# Nanobody mutations against a BFN domain-containing protein

The target was a BFN domain-containing protein from Chitinophagaceae.

Target sequence: MTKKELHIIALSASESSPENYALILEEPQSKVRVPIIIGAFEAQSIAVYFERMKIARPLTYDLFKNTIESLNATVKEVVIHNLIDNVFHAWLIIENNNKEAIKIDARASDAIAIGIRFDAPVFIYDFVLDEASVAESEKRLSLLRGSLAHYSDEALEDLLEDLLRKEDYESAARIRDMIEKRRSRQR

Starting nanobody (VHH), numbered sequentially along the chain: QVQLQESGGGSVQAGGSLKLSCAASGRGFSIVQIGWFRQAPGQDREFVATIMSNGYAYYADSVKGRFTISRDNAKNTGYLQMNSLKPEDTAVYYCAALVLLRDGDLELRGYWGQGTQVTVSS

Folding the sequences together gives this model.
């Protein structure tokens, strides 16, 4: 299996639903994009990293970083290794002080939030990238791309229906929250 | 808290150029991402371009190669340089920013400007 590196190119969120975000990743040679639906806490934690913000108290993912470093280990890479029913599965690859690799199962959002704190590269296997093809996702991705207010209610409901049919309940819950908040603000 | 103000809109002949600015004002924030969207009469709002604080920029296919997004982090200002303008680019252009607020607990929020008109004559 061949791995491809991904770059974080955008963090998209609804103006009317600040609890639901999309993390947009891109494979730089093919320009294929991979949207990952994430919660507000994961998005906030990623944003703190990109801004290099000094914070008074460690957030949850800073605690993970401190814990890993306290055990004389490091995160070498994040690998998005499968897409099962529209849910991304990831490994956090930790190297201990004996140079042994340890694979930790994680949600892609958590793996990325922890991994970036080690400046670890994010990879995806070719077959996962093909399954997550932007051509198949482009309709939904265009509603996520570039930030906040591009979700039509109809497009969000279509995405929610698809996620529910595929039993991605974590992502579906996030999309449902976005729809509910849009309806409340429109009233 | 945070307010966004667009400037630089106006009328121009086809093939001309305009530069839009989006200035963010307020206290206790960092801009994670600045983006531009546009809306022509009778159409849905569409994405134009976005740029993250680390400099990664992304463009809609319809503007790639003609538009350049940039930002000045010290001034909390984003820019959209629009070259080789076409009548199809006529729209109200909205700035959007994804902002990390420092208010005891951290909060990530989106803000929109009020829009600036761009009109491209054939």
């Amino acid at each position: 299996m061949t791995k491809k590196e991904l770059h974080i190119i955008a963090l998209s969120a609804s103006e009317s639903s600040p609890e639901n975000y999309a993390l947009i990743l891109e494979e730089p040679q093919s320009k294929v994009r991979v949207p990952i639906i994430i919660g507000a806490f994961e998005a906030q934690s990623i944003a703190v990293y990109f801004e290099r913000m000094k914070i008074a108290r460690p957030l949850t993912y800073d605690l993970f970083k401190n814990t890993i470093e306290s055990l004389n280990a490091t995160v070498k890479e994040v690998v998005i290794h499968n897409l099962i029913d529209n849910v991304f599965h990831a490994w956090l690859i930790i190297e201990n002080n004996n140079k042994e690799a340890i694979k930790i199962d994680a949600r892609a959002s958590d793996a990325i939030a922890i991994g970036i704190r080690f400046d670890a590269p994010v990879f995806i296997y070719d077959f996962v990238l093909d399954e997550a093809s932007v051509a198949e996702s482009e309709k939904r991705l265009s509603l996520l791309r570039g930030s906040l207010a591009h979700y039509s209610d109809e497009a969000l409901e279509d995405l929610l229906e698809d996620l529910l049919r595929k039993e991605d309940y974590e992502s579906a819950a996030r999309i449902r929250d976005m729809i509910e908040k849009r309806r409340s603000r429109q009233r | 808290q945070v307010q966004l103000q667009e400037s630089g809109g106006g009328s121009v002949q086809a093939g001309g150029s305009l530069k839009l600015s989006c200035a963010a004002s307020g206290r206790g924030f960092s801009i994670v991402q600045i983006g531009w969207f546009r809306q022509a009469p009778g159409q849905d709002r569409e994405f134009v371009a976005t740029i993250m604080s680390n400099g990664y920029a992304y463009y809609a296919d319809s503007v790639k190669g003609r538009f350049t997004i940039s930002r000045d982090n010290a001034k909390n200002t984003g820019y959209l340089q629009m070259n080789s303008l076409k009548p199809e680019d006529t729209a109200v252009y909205y700035c959007a920013a994804l902002v990390l607020l420092r208010d005891g607990d951290l909060e990530l929020r989106g803000y929109w400007g009020q829009g600036t008109q761009v009109t491209v004559s054939s």

All structures here came from modelling, and every effect on binding was predicted from those models rather than measured.

## Step 1: V32H+Q33I

V32H+Q33I made a far poorer predicted binder than the starting design, which remained the template. In CDR1, V32 had rested against target A47 and E51, while Q33 had touched target A10 and L11 and hydrogen-bonded to the L11 backbone. The variant could not be placed reliably. Isoleucine cannot make that side-chain bond, and histidine may have been too bulky.

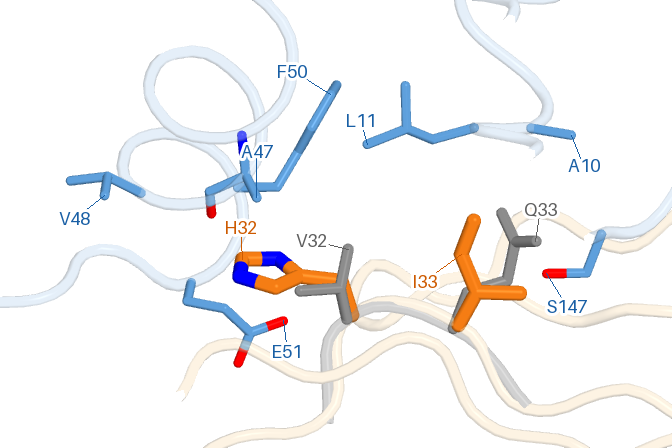
V32H+Q33I overlaid on the template's pose, with old side chains gray, new ones orange and target residues, including A10, L11, A47 and E51, blue. Each close-up shows one of several predicted models, with close polar atoms joined by dashes; a bond that most other predictions lack is treated as absent in the text.

## Step 2: N54D+L100W

With N54D+L100W, the nanobody was predicted to bind much worse. N54 in CDR2 had no steady partner, whereas L100 in CDR3 had sat against the nonpolar target residues A47, V48 and M53. No dependable pose emerged. Tryptophan may have overfilled this patch, although the added negative charge could also have contributed.

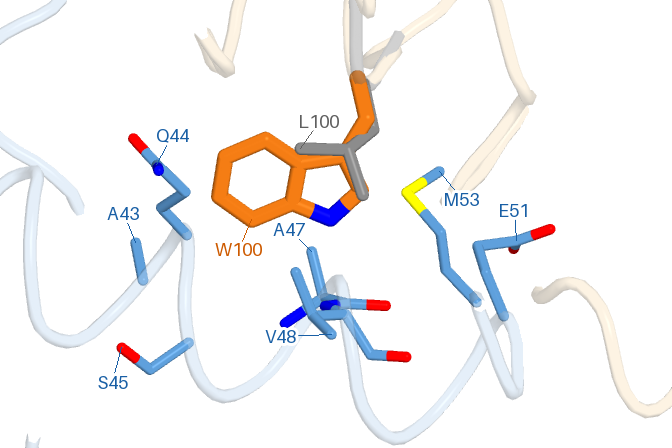
L100W overlaid on the template's pose, near target A47, V48 and M53.

## Step 3: E107Q+L108S

E107Q+L108S was predicted to be very harmful. In CDR3, E107 had only grazed target Q44, but L108 had lain against target Y21, A43 and A47, with its backbone hydrogen-bonded to Y21. The new arrangement was uncertain. Small, polar serine probably could not replace the hydrophobic surface that leucine offered.

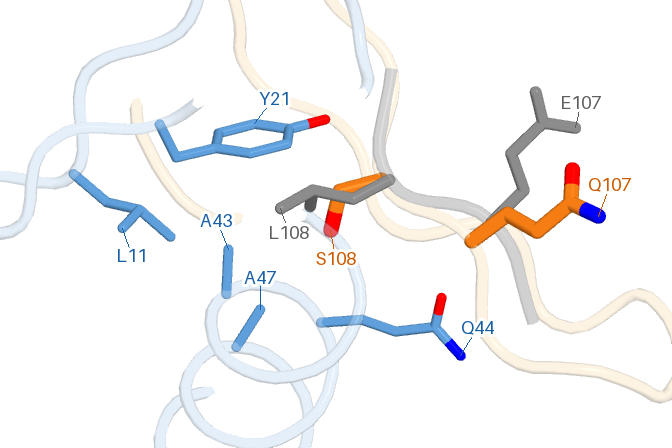
E107Q+L108S superimposed on the template's pose, beside target Y21, A43, Q44 and A47.

## Step 4: S30D+V32T+E107Q

The S30D+V32T+E107Q variant was a much poorer predicted binder. Binder S30 and V32 had both touched target E51, and V32 also met A47, while binder E107 was peripheral. With no trustworthy model of the variant, one plausible reading was that aspartate repelled the target glutamate and threonine made a nonpolar contact less favorable.

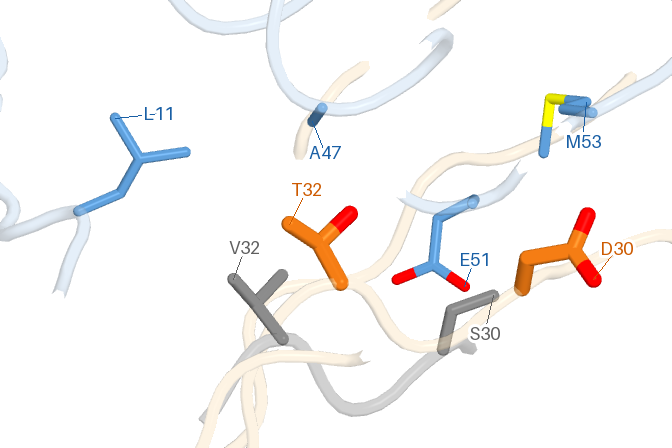
S30D+V32T with target L11, A47, E51 and M53.

## Step 5: Y58R+L100F+R102K

Y58R+L100F+R102K was predicted to bind far worse. Y58 in CDR2 had contacted target I9 and hydrogen-bonded to target R33 and R145, so an arginine there risked charge repulsion. Binder L100 and R102 had shared target M53, and phenylalanine may have fitted the leucine site badly. The variant's placement was too uncertain to confirm either idea.

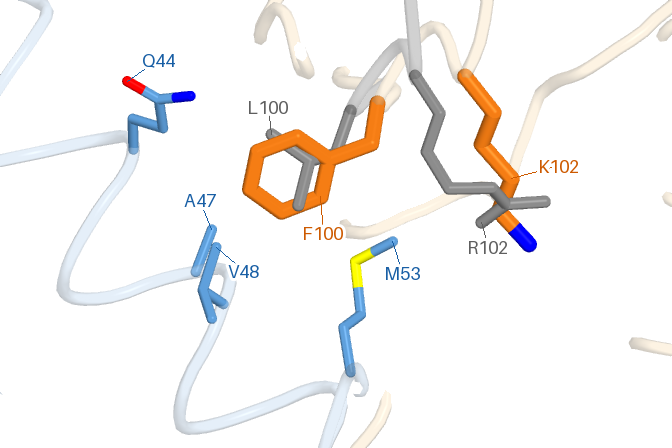
L100F+R102K with target Q44, A47, V48 and M53.

## Step 6: N54G+L108Y

Combining N54G+L108Y gave a much poorer predicted binder. Binder N54 had no stable contact to lose, though glycine could have loosened CDR2. At position 108, a large, flat tyrosine may not have fitted where leucine had met target Y21, A43 and A47. Modelling did not settle on a complex.

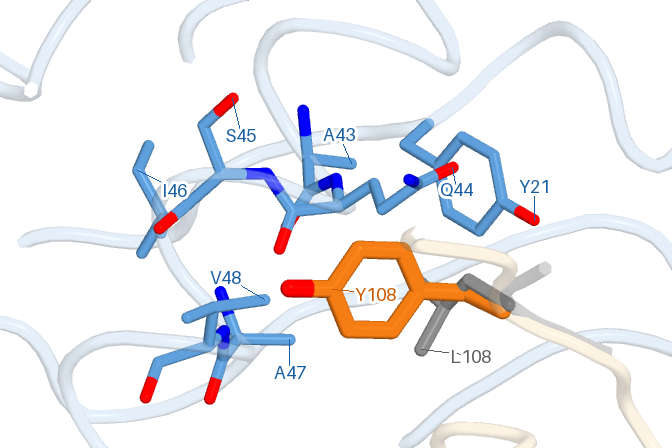
L108Y laid onto the template's pose, among target Y21, A43, Q44 and A47.

## Step 7: L98E+L108F

L98E+L108F was predicted to do substantial harm. L98 in CDR3 had made a hydrophobic contact with target L11, where burying a glutamate would probably be costly. Phenylalanine kept binder position 108 nonpolar but added bulk, as tyrosine had. Without a reliable pose or single mutants, the two effects could not be separated.

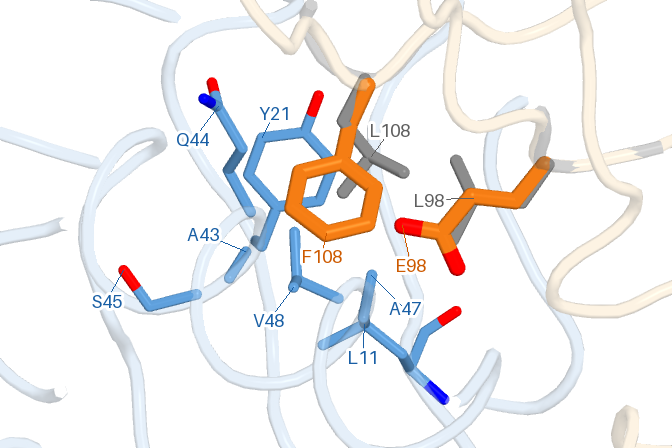
L98E+L108F overlaid on the template's pose, near target L11, Y21, A43 and A47.

## Step 8: N54D+Y56N

The nanobody carrying N54D+Y56N was predicted to bind worse, though by less than the earlier variants. Y56 in CDR2 had leaned on target H7 and I9, while binder N54 had no regular contact. The variant's position on the target was unresolved, leaving it unclear whether the asparagine at 56 or the charge at 54 mattered more.

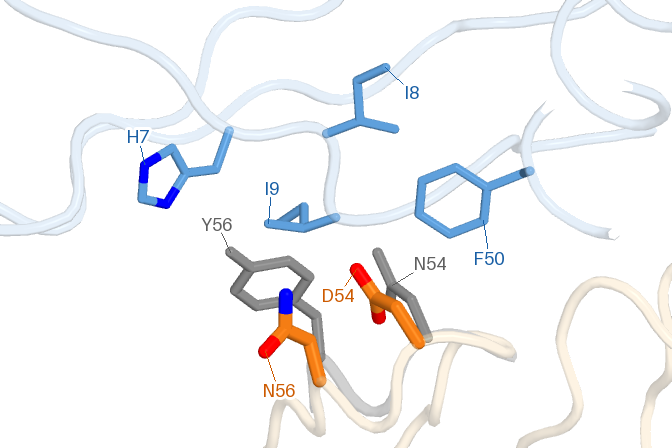
N54D+Y56N with target H7, I8, I9 and F50.

## Step 9: I31F+Y58H+L100R

I31F+Y58H+L100R produced a far poorer predicted binder. I31 in CDR1 had only brushed target E51, but binder Y58 had bonded to target R33 and R145, and L100 had covered target A47, V48 and M53. No convincing complex was found. A charged arginine on that hydrophobic patch was one likely liability.

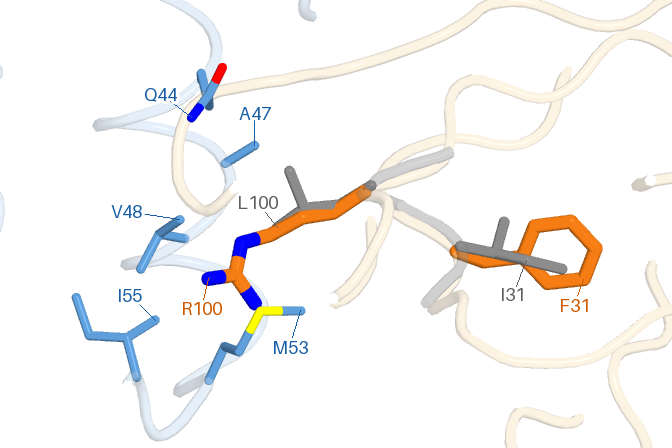
I31F+L100R superimposed on the template's pose, with target A47, V48, M53 and I55.

## Step 10: L106S+L108V+Y111I

The CDR3 mutations L106S+L108V+Y111I were predicted to be strongly harmful. Binder L106 had rested on target Q44, and Y111 had scarcely reached target L148. The new contacts could not be established, but valine may have been too short to span target Y21, A43 and A47 as L108 had.

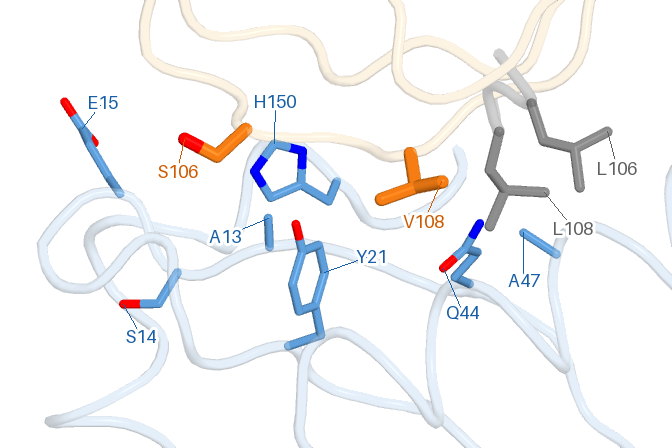
L106S+L108V with target residues including Y21, Q44 and A47.

## Step 11: Y58L+E107P+G110Q

Y58L+E107P+G110Q made a far better predicted binder and became the template. Binder L58 stayed against target R33, giving up tyrosine's hydrogen bonds to R33 and R145. In CDR3, Q110 reached target A13, whereas glycine had only skimmed target L148, and P107 remained marginal beside target Q44.

Elsewhere, binder L100 gained contact with target E51, and the D105 backbone bonded to target Q44. Binder L106 lost its packing against Q44, and L108 its backbone bond to target Y21. Proline may have stiffened CDR3 in a useful shape, but the gain could not be assigned to any one mutation.

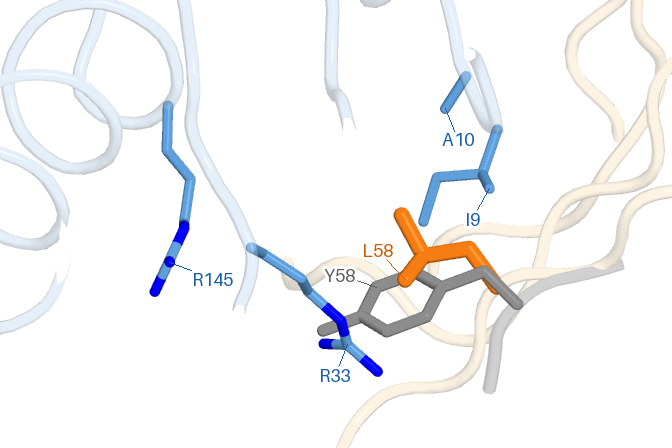
Y58L with target I9, A10, R33 and R145.

## Step 12: L58N+L101A+L106K

Against the new template, L58N+L101A+L106K was predicted to bind much worse. Binder L58 had contacted target R33, and L101 had lightly touched target M53. Binder L106 had lain on target V48 and I55, with a backbone bond to Q44. The variant had no reliable pose; removing these leucines together may have stripped away too much hydrophobic surface.

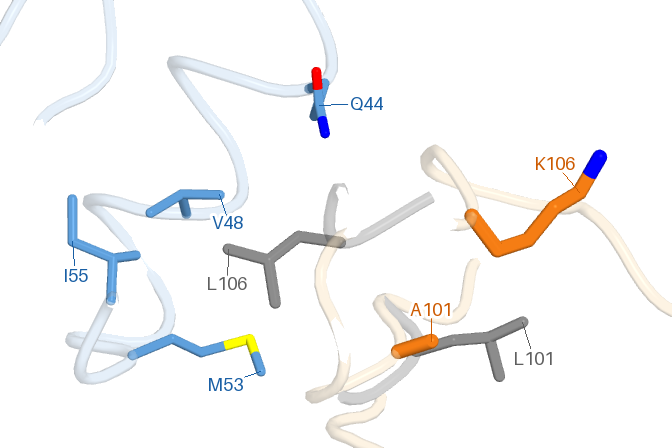
L101A+L106K laid onto the template's pose, near target Q44, V48, M53 and I55.

## Step 13: Q33V+L58Y+R102V

Q33V+L58Y+R102V was predicted to be very harmful. Binder V33 touched target L11 but lacked glutamine's hydrogen bond to its backbone and the contact with A10. The restored Y58 bonded to target R33 again, while V102 hardly reached target M53, where arginine had packed. Losing the bond to the L11 backbone was a plausible cause, consistent with step 1, and regaining one to R33 did not rescue the combination.

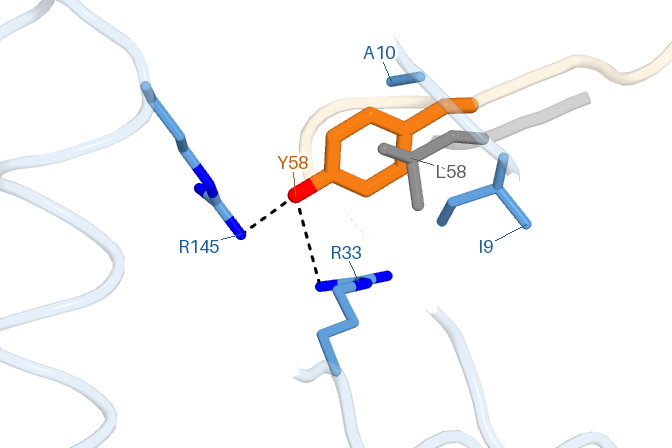
L58Y with target I9, A10, R33 and R145.

## Step 14: I31Y+V32K+N54F

Introducing I31Y+V32K+N54F gave a much poorer predicted binder. Binder I31 had been at the fringe of target E51, and N54 at the fringe of target I8 and F50, while V32 had sat against target A47 and E51. The variant could not be positioned with confidence. Lysine might have attracted E51, but the larger side chains may simply have lacked room.

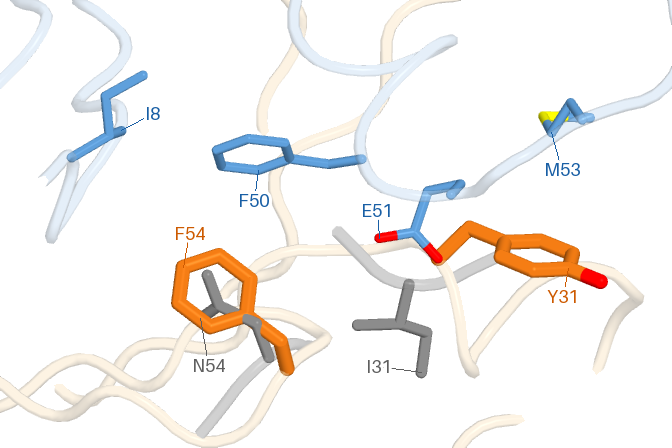
I31Y+N54F overlaid on the template's pose, with target I8, F50, E51 and M53.

## Step 15: S53Y+Y56L

With S53Y+Y56L in CDR2, the design was predicted to bind far worse. Binder S53 had hydrogen-bonded to target E51; tyrosine instead lay against F50 and E51 without that bond. Binder L56 only grazed target I8 and I9, whereas Y56 had touched H7 and I9 and bonded to H7. The added aromatic contact apparently did not compensate for these losses.

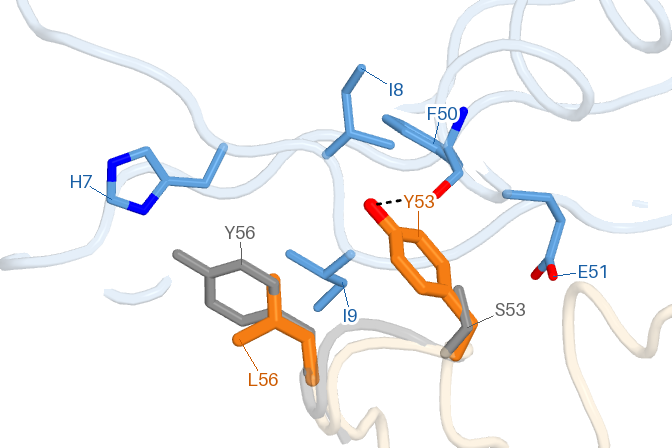
S53Y+Y56L with target H7, I8, I9, F50 and E51.

## Step 16: Y56S+D105G+L106T

Y56S+D105G+L106T was predicted to be helpful, and these mutations joined the template. Binder S56 kept contact with target I9 but not H7, and binder M52 gained contact with target I8. Binder G105 and T106 retained their backbone bonds to target Q44. Threonine added a side-chain bond to Q44 and touched target M53 in place of V48 and I55.

That bond or glycine's flexibility may have helped. Y56 was evidently dispensable here, which made S53Y the more suspect mutation in step 15.

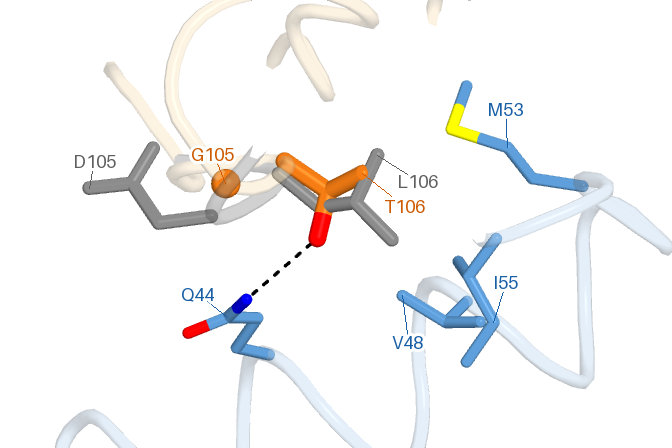
D105G+L106T with target Q44, V48, M53 and I55.

## Step 17: V32I+L58Y+T106L

The V32I+L58Y+T106L variant was a far poorer predicted binder than the updated template. Binder V32 had met target A47 and E51, L58 had met target I9 and R33, and T106 had bonded to target Q44. The new pose was uncertain. Leucine removed threonine's bonding hydroxyl, and isoleucine may have crowded the target helix. As in step 13, restoring Y58 accompanied a large loss, without being tested alone.

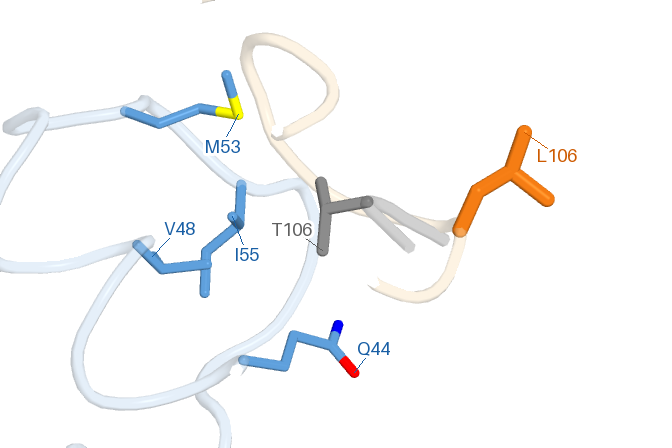
T106L superimposed on the template's pose, beside target Q44, V48, M53 and I55.

## Step 18: S30R+R102K

S30R+R102K was predicted to bind better and was carried forward. Binder S30 had hydrogen-bonded to target E51 in this template; R30 bonded to the E51 backbone and extended onto target M53. Binder K102 barely reached M53, so R30 may have taken over the role of R102. A positive charge near E51 could also have helped, in keeping with the aspartate result in step 4, though no salt bridge appeared there.

The backbones of binder G104 and L108 gained bonds to target Q44 and Y21, respectively. Binder M52 lost contact with target I8, and T106 lost its side-chain bond to Q44.

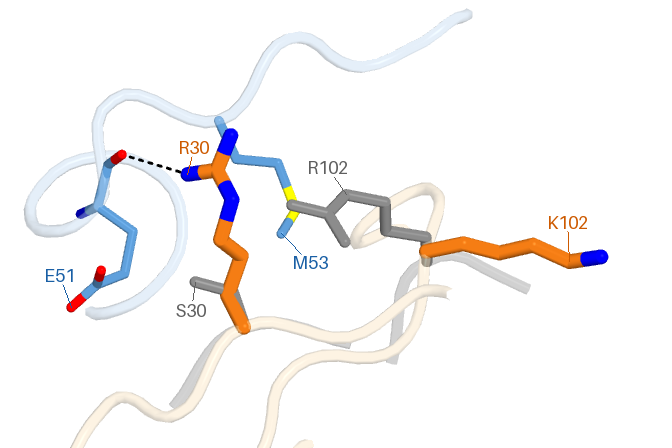
S30R+R102K with target E51 and M53.

## Final design

The best design came from step 18 and carried S30R+Y56S+Y58L+R102K+D105G+L106T+E107P+G110Q. It was a far better predicted binder than the start, with a confidently modelled interface.

Final sequence: QVQLQESGGGSVQAGGSLKLSCAASGRGFRIVQIGWFRQAPGQDREFVATIMSNGSALYADSVKGRFTISRDNAKNTGYLQMNSLKPEDTAVYYCAALVLLKDGGTPLRQYWGQGTQVTVSS

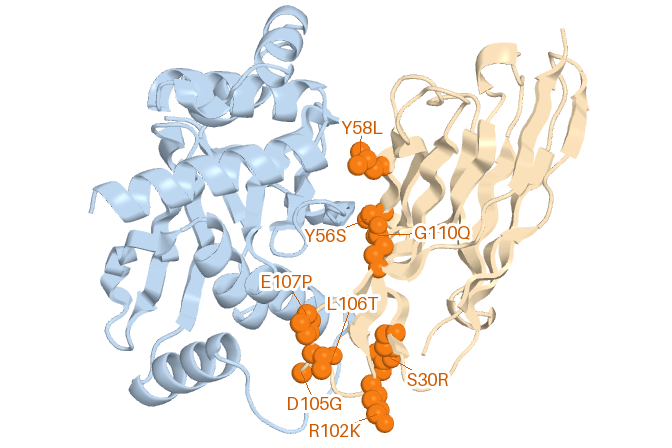
The whole final complex, with the target pale blue, the binder pale orange and side chains that differ from the start as orange spheres.

## What this target wanted from a binder

The predictions favored moderately sized aliphatic side chains against the target's helix and neighboring strands. Binder V32, L100 and L108 converged on target A47, with L100 also covering V48, E51 and M53. Binder L98 met target L11 and Y21, M52 met target I9, A10 and F50, and L58 met target I9, A10, I24 and R33.

Around this core, the favored polar residues were binder Q33, bonded to the target L11 backbone, a small S53 bonded to target E51, and a long R30 reaching the E51 backbone and M53. The preferred CDR3 carried G105, T106 and P107, offered backbone bonds to target Q44 and Y21, and placed Q110 on target A13. In the framework, which was never mutated, R45 formed a salt bridge with target E15 and W112 rested against it.

Because mutations always came in groups, individual preferences remained inferences. The predictions argued against aromatic or charged replacements for binder L100, larger or smaller ones for L108, bulkier or polar ones for V32, and acids at positions 30 and 98. They also disfavored moving away from leucine at 58, or trading the hydrogen bonds of Q33 and S53 for packing alone.